# Fitting an antibody to a TonB C-terminal domain

A glutamate sits on a strand near the end of this target, and in the starting model an antibody loop surrounds it with hydrogen bond donors. Beside it lies a helical surface that mixes hydrophobic and charged side chains. The target is a TonB C-terminal domain-containing protein from Sphingobium phenoxybenzoativorans, possibly just one domain of it, and the binder is an antibody Fv.

Target sequence: MRYQLALLATFAIPSFACAQTLPPMPTSLESTERLTLPKAARTTAMSSLKGFAAIERGKCKTPVSVQNKLSTVSVPMFVLVSGTGNVSKIVPLNTDCPGLDTVAATEQLRMMKGNTPVPADGQPHWYWTTLDFSVEFQG

Starting design: VH: EVQLQESGPGLVKPSQSLSLTCTVTGYSITSGNYWNWLRQLPGNKLEWMGYISYSGNTYYNPSLKRRISITRDTSKNQFFLQLNSVTTEDTATYYCARLRVKGAAFLGYWGQGTSVTVSS VL: DIQMTQTTSSLSASLGDRVTISCRASQDIDKYLNWYQQKPDGTVKLLIYYADELESGVPSRFSGSGSGTDYSLTISNLDQDDIATYFCQQSDEMPFTFGGGTKLEIK

Co-folded model of the target and the binder:
Amino acid sequence: MRYQLALLATFAIPSFACAQTLPPMPTSLESTERLTLPKAARTTAMSSLKGFAAIERGKCKTPVSVQNKLSTVSVPMFVLVSGTGNVSKIVPLNTDCPGLDTVAATEQLRMMKGNTPVPADGQPHWYWTTLDFSVEFQG
Amino acid sequence: EVQLQESGPGLVKPSQSLSLTCTVTGYSITSGNYWNWLRQLPGNKLEWMGYISYSGNTYYNPSLKRRISITRDTSKNQFFLQLNSVTTEDTATYYCARLRVKGAAFLGYWGQGTSVTVSS
Amino acid sequence: DIQMTQTTSSLSASLGDRVTISCRASQDIDKYLNWYQQKPDGTVKLLIYYADELESGVPSRFSGSGSGTDYSLTISNLDQDDIATYFCQQSDEMPFTFGGGTKLEIK
């Protein structure tokens, strides 16, 4: 005859804090999913003025496109989103212009406030995106 | 030297429109920059009202957006303020100024200012 | 809108003194702060941009400092020509907003 052992266990288990291992930062845009915001958003006119001011202040060599008297600069970046849909990290990829990168990261975070996709698998996920900043040509 | 000069009536009746001209010399308003209107209300209250860009695009202070219009005449190198439906609370010194973007955005050149009284 | 506060509305000092004028923003403006001088005749001149950059032609006895929400303008070796009202202005977001001004008098 086999006895069943009754184990008396007090389960005051604290909620598991799952230590999520962060995925490594991507090495290319082509291997990274494009960020799609739930609601479309655009850079503000003021963020564009600050971006171009930062280029001038830093004497940056960042490529500037000029079309129809409109100067445009693009800042690509990687964005890490937590499994619960919060922005964990923004990594601008224009290393020759730290001031512009700061403007871009700040603006991206503003655009994602209350507007961040939730990864389907509930795991941290890297995305890529590009912000465009435009001002009318300065003489 | 870039110079800006405000002109227009010094007295306007309530419910009418306030119209001011900024005449720019030493720089073409179509060559660059942002062309602004500001006012100083009683008690040293400086208020930015809005701009017209060198390409003709406008941006207005939301506090004024239903009453303000900024336009220009590029052949005369002038830009204009119109403020509709004025009250005595629009009594101020009005300035035109050039916003420049160089290391930051700043108002580097100001007109001398013109006093406008709104009174019956 | 970003509120700009200059708690000292007037300041009295002697020739040759050093004075500091304070300005506080209602949120972090990341050094996007300018200082203007308004003379008694109403004329306005830019002194400092981006918190600490001196405009061309402005005497080096003017200096700016600060970050985040707290900024200051320092005037060294006060001169009679410094009698003016000093305004801070944020250029971090539109609409641009100004402090209430600090009137400097020489006693």

H: and L: mark heavy- and light-chain residues, and target residues have no prefix, so the glutamate is simply E136. Numbering is sequential along each chain. Each design makes one substitution in the working design, the best one so far. Structures and binding effects alike are computed, so however plausible, they remain unmeasured predictions.

## L:E93I

L:E93, in CDR-L3, only grazes the target's M46. With isoleucine here, the design is predicted to bind much more weakly.

The model cannot place the variant with confidence. A hydrophobic side chain might seem a good neighbour for methionine, but the glutamate may matter for its charge or for the shape of its loop. Its faint contact does not explain the loss.

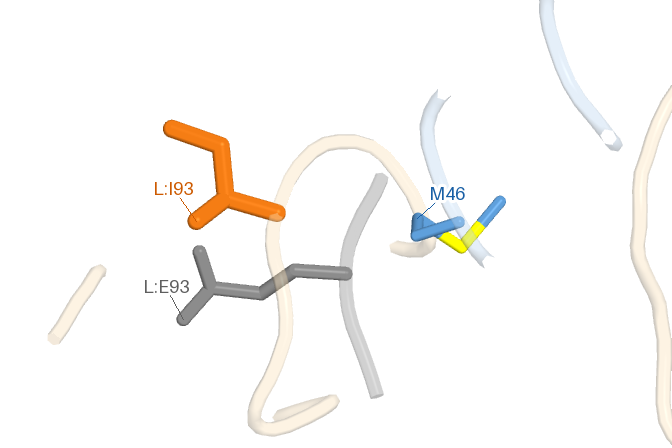
L:E93I near M46, with the old side chain in gray, the new one in orange and the target in blue. Only one of the repeated predictions is pictured each time, with dashes for its possible hydrogen bonds; the text counts only contacts that most of the models share.

## L:Y50R

L:Y50, in CDR-L2, lies against R57 and hydrogen bonds to it. Changing it to arginine is predicted to weaken binding sharply.

No reliable pose emerges. An aromatic ring is a good partner for arginine's flat, charged end, and this substitution probably gives up that pairing while bringing like charges together.

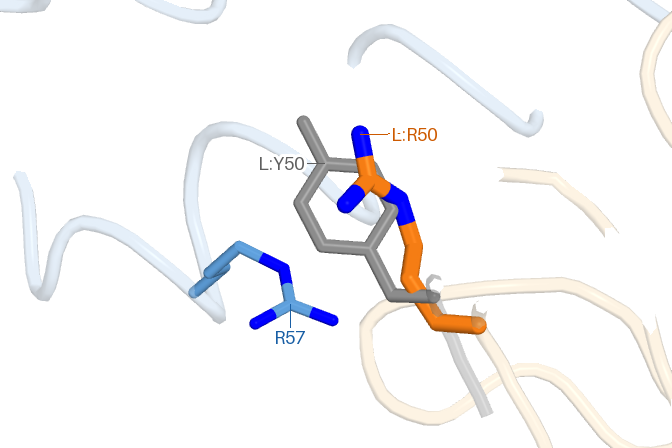
L:Y50R beside the target's R57.

## L:E93D

Aspartate keeps the charge of L:E93, at the edge of M46, but shortens it by one carbon. The design ranks lower.

Its binding geometry is uncertain. The setback is smaller than with isoleucine, suggesting that charge helps but is not enough without glutamate's reach or backbone preferences.

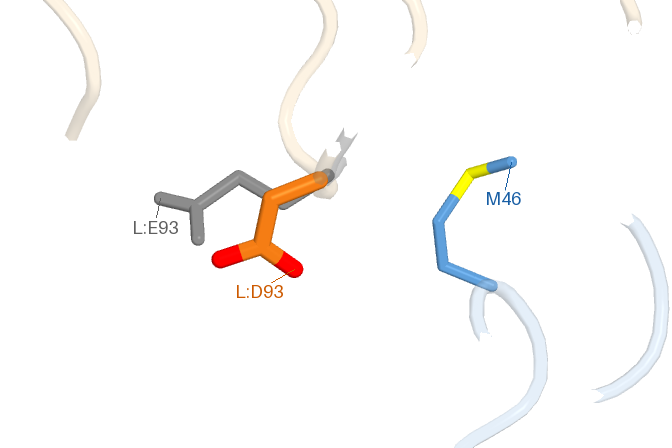
L:E93D near the target's M46.

## H:L99A

H:L99, in CDR-H3, makes only glancing contact with L49. When it is trimmed to alanine, the modelled interface deteriorates badly.

There is no trustworthy pose to inspect, and so light a contact hardly accounts for the result. The leucine may fill space that supports the loop.

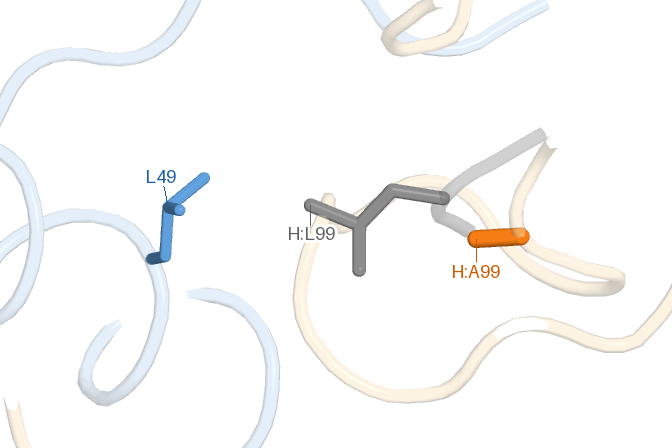
H:L99A near L49, with the variant laid onto the working design's pose.

## H:G103D

The backbone of H:G103, in CDR-H3, hydrogen bonds to E56 and R57. Aspartate at this position has a negative predicted effect.

The variant finds no convincing placement. Although aspartate could pair with R57, it could also repel E56, and any side chain may hinder the close backbone approach that glycine allows.

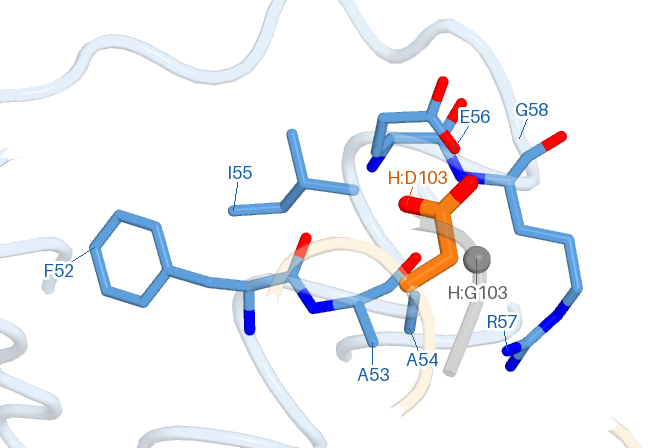
H:G103D, overlaid on the working design's pose, beside the target stretch from F52 to G58, including E56 and R57.

## H:N57F

H:N57 is one of the CDR-H2 residues that hydrogen bond to E136. Replacing it with phenylalanine is predicted to weaken binding.

How the variant would sit is unclear. Phenylalanine cannot donate the same hydrogen bond, and a bulky nonpolar ring is probably poor company for a carboxylate.

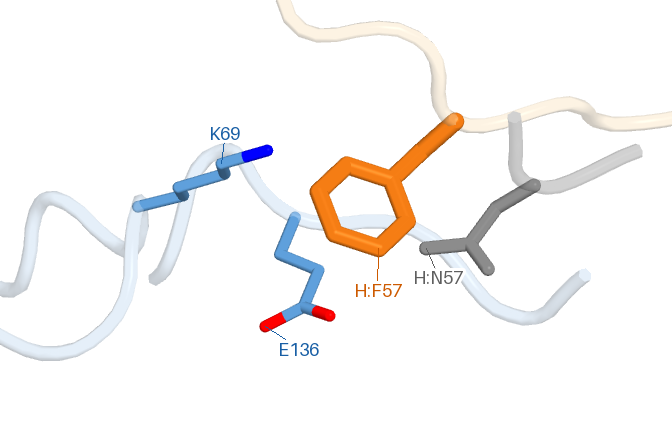
H:N57F with the target's K69 and E136.

## H:Y34K

H:Y34, in CDR-H1, rests against L49. The design with lysine in its place ranks lower.

The prediction settles on no dependable pose. Lysine might in principle reach E136, but its thin, charged side chain likely covers the hydrophobic L49 less well than a broad ring does.

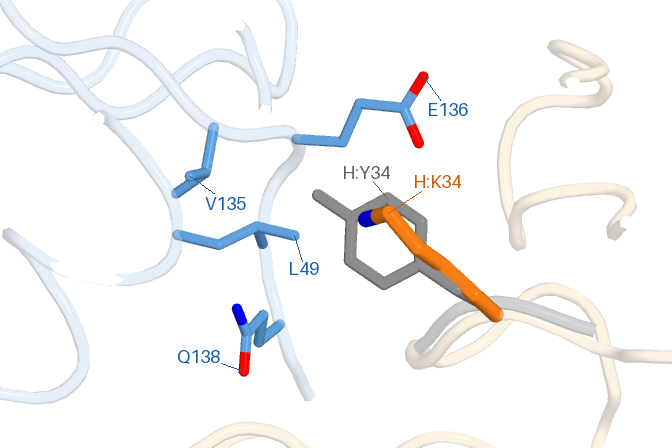
H:Y34K among the target's L49, V135, E136 and Q138.

## H:K102W

H:K102, in CDR-H3, lies along E56. With tryptophan there, the predicted effect is strongly negative.

The model is unsure where this variant docks. A flexible, positive side chain suits an acidic neighbour even without a salt bridge, whereas tryptophan removes the charge and may be too bulky.

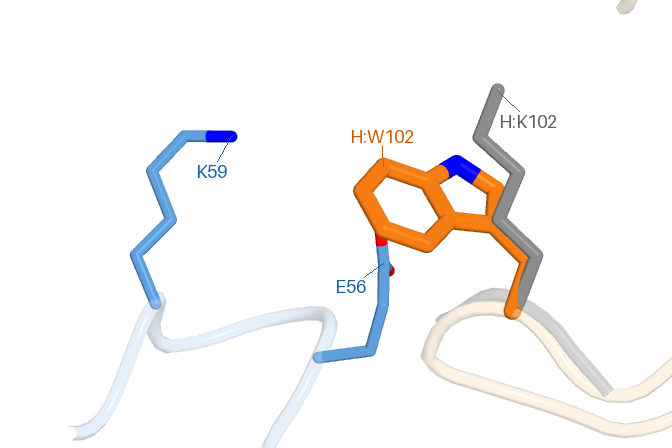
H:K102W near E56 and K59, superimposed on the working design's pose.

## H:Y27S

H:Y27, in CDR-H1, just brushes G139, the last residue of the target sequence. The serine variant is predicted to bind more weakly.

Its pose is uncertain, and the contacts offer little explanation. An aromatic residue here often braces CDR-H1 against the rest of the antibody, so the cost may be internal.

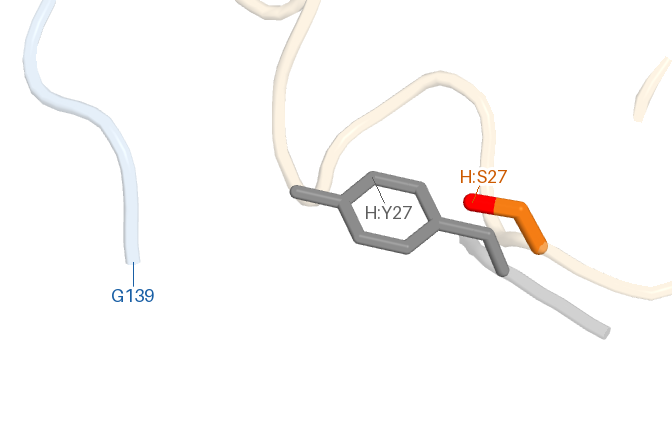
H:Y27S near the target's G139.

## L:Y50H

Histidine offers a smaller ring in place of L:Y50, which packs against R57 and hydrogen bonds to it. This design ranks far lower.

No confident arrangement is found. Being aromatic is apparently not enough, perhaps because histidine lacks tyrosine's reach and electron-rich face.

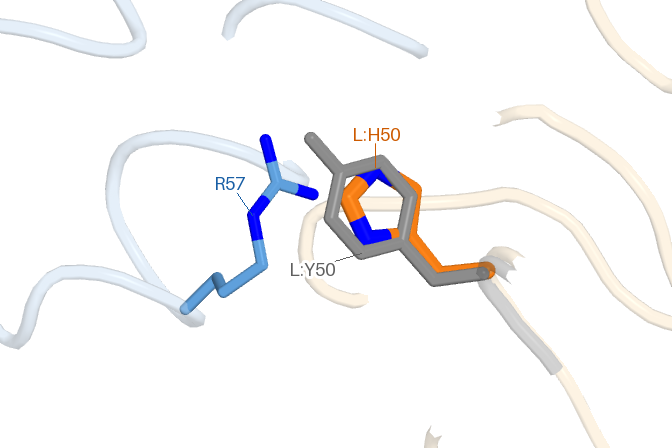
L:Y50H beside R57, with the variant placed on the working design's pose.

## L:Y50N

Asparagine swaps the ring and hydroxyl that L:Y50 presents to R57 for a short, neutral amide. The modelled interface deteriorates, though less than with arginine or histidine.

The docking is again unresolved. All three replacements suggest that R57 favors tyrosine's combination of a broad face and a hydroxyl.

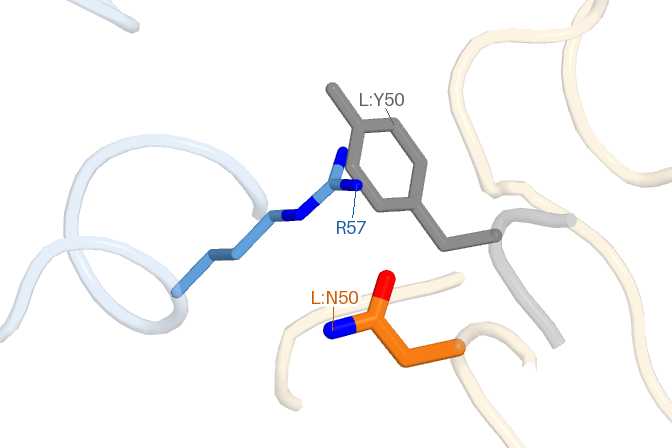
L:Y50N beside the target's R57.

## H:A105S

H:A105, in CDR-H3, is barely in contact with M46. Serine adds only a hydroxyl, and it is predicted to strengthen binding greatly. This becomes the working design.

The serine itself only skims M46 and L49, and the clearer gains lie elsewhere. H:N33 forms a backbone-to-backbone hydrogen bond with F137, while H:Y34 and H:S53 now pack against E136. The hydroxyl may adjust CDR-H3 so that the neighbouring loops sit better on the target's strand, though the contacts do not show how.

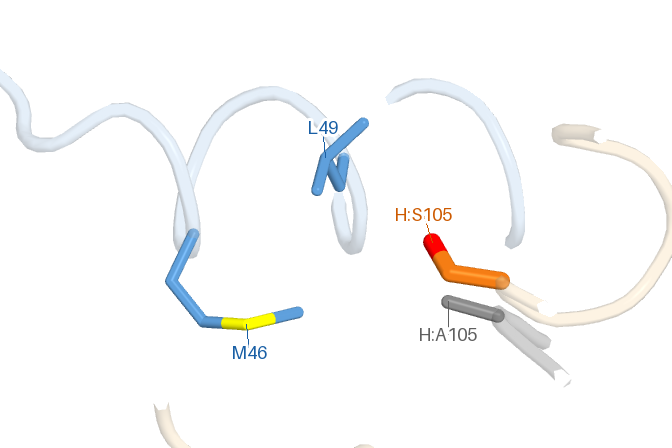
H:A105S near the target's M46 and L49.

## H:Y34L

In the working design, H:Y34 packs against L49 and E136 and hydrogen bonds to the backbone of E136. Leucine here is predicted to weaken binding severely.

The leucine scarcely reaches L49 and loses E136. H:N33 gives up its hydrogen bonds to Q138 and the F137 backbone. H:Y54 trades a hydrogen bond with E136 for bonds to the K69 and F137 backbones and packing on F137, which evidently does not compensate. Together with the lysine result, this suggests that tyrosine's ring and hydroxyl are both useful in spanning helix and strand.

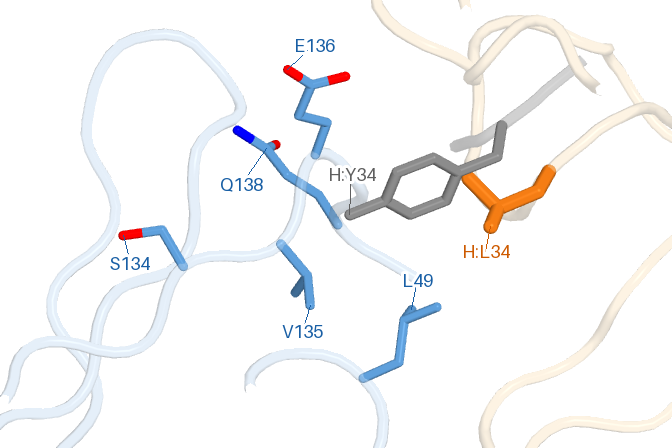
H:Y34L with the target's L49, S134, V135, E136 and Q138.

## L:Y32F

L:Y32, in CDR-L1, packs against K50 and, in the working design, hydrogen bonds to R57. Phenylalanine keeps the ring and drops the hydroxyl. The variant is predicted to bind far more weakly.

It yields no reliable pose. Since only the hydroxyl is missing, the bond to R57 is the likeliest reason, along with a less polar surface between two charged residues.

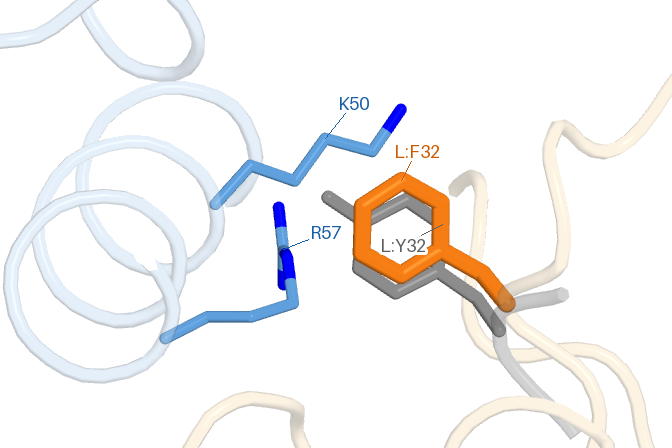
L:Y32F with the target's K50 and R57.

## H:G103M

Methionine puts a long, uncharged side chain on H:G103, whose backbone bonds to E56 and R57. The predicted effect is large and negative.

The model cannot seat this variant confidently. As both an acidic and a hydrophobic replacement fare poorly, the position probably needs glycine's small size or backbone freedom.

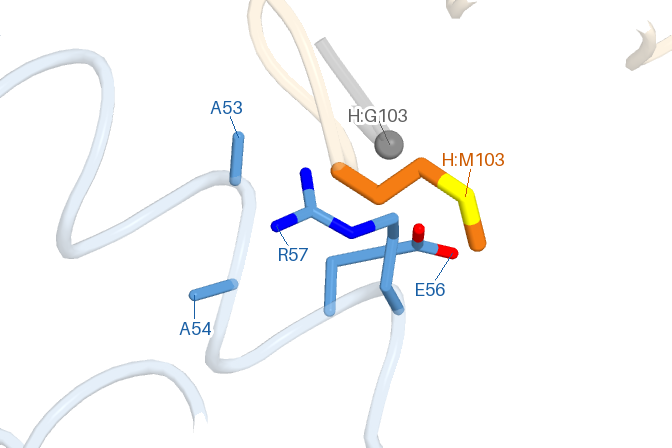
H:G103M near A53, A54, E56 and R57, laid onto the working design's pose.

## H:V101I

H:V101, in CDR-H3, nestles against L49, F52, A53 and Q138 in the working design, and its backbone hydrogen bonds to Q138. With isoleucine, one carbon larger, the modelled interface improves, and the substitution is kept.

Isoleucine retains those contacts and also reaches V135, while H:S105 now packs against L49. The extra carbon likely fills spare room between helix and strand, with the same branching near the backbone as valine.

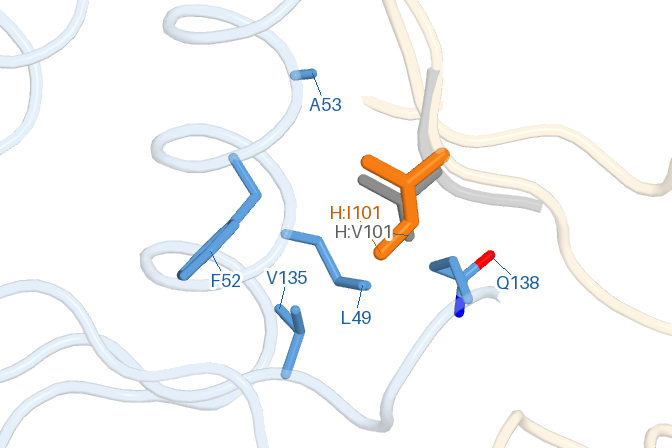
H:V101I among the target's L49, F52, A53, V135 and Q138.

## The final design

The best design overall carries H:A105S and H:V101I. It has a confidently modelled interface and is predicted to bind much more tightly than the starting antibody.

Final design: VH: EVQLQESGPGLVKPSQSLSLTCTVTGYSITSGNYWNWLRQLPGNKLEWMGYISYSGNTYYNPSLKRRISITRDTSKNQFFLQLNSVTTEDTATYYCARLRIKGASFLGYWGQGTSVTVSS VL: DIQMTQTTSSLSASLGDRVTISCRASQDIDKYLNWYQQKPDGTVKLLIYYADELESGVPSRFSGSGSGTDYSLTISNLDQDDIATYFCQQSDEMPFTFGGGTKLEIK

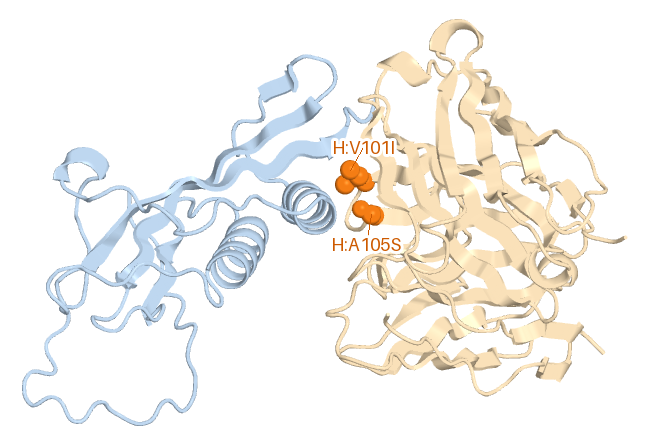
The final complex, with the target in pale blue, the binder in pale orange and the substituted side chains as orange spheres.

## What this target wants

The predictions favor close hydrophobic packing around L49, F52, A53 and V135. That means isoleucine at H:101, leucine at H:99 and tyrosine at H:34, with a small serine at H:105. L:M94 and L:F96 cover M46, although neither is tested by substitution.

Along the strand and the target's tail, the models favor hydrogen bonding partners. H:S53, H:S55 and H:Y34 engage E136, and H:N33 holds F137 and Q138, while H:T30 and H:Y54 meet K69 nearby.

On the charged part of the helix, the favored residues are tyrosines at L:32 and L:50 beside R57, and glycine at H:103, whose backbone meets E56 and R57. L:D92, also untested, supplies a salt bridge to K50.

The predictions argue against replacing those tyrosines, adding a side chain at H:103, or putting bulky aromatics at H:57 and H:102. They also favor leaving H:Y27 and L:E93 in place, even though both hardly touch the target. The predicted gains here come from very small additions that leave the main contacts in place.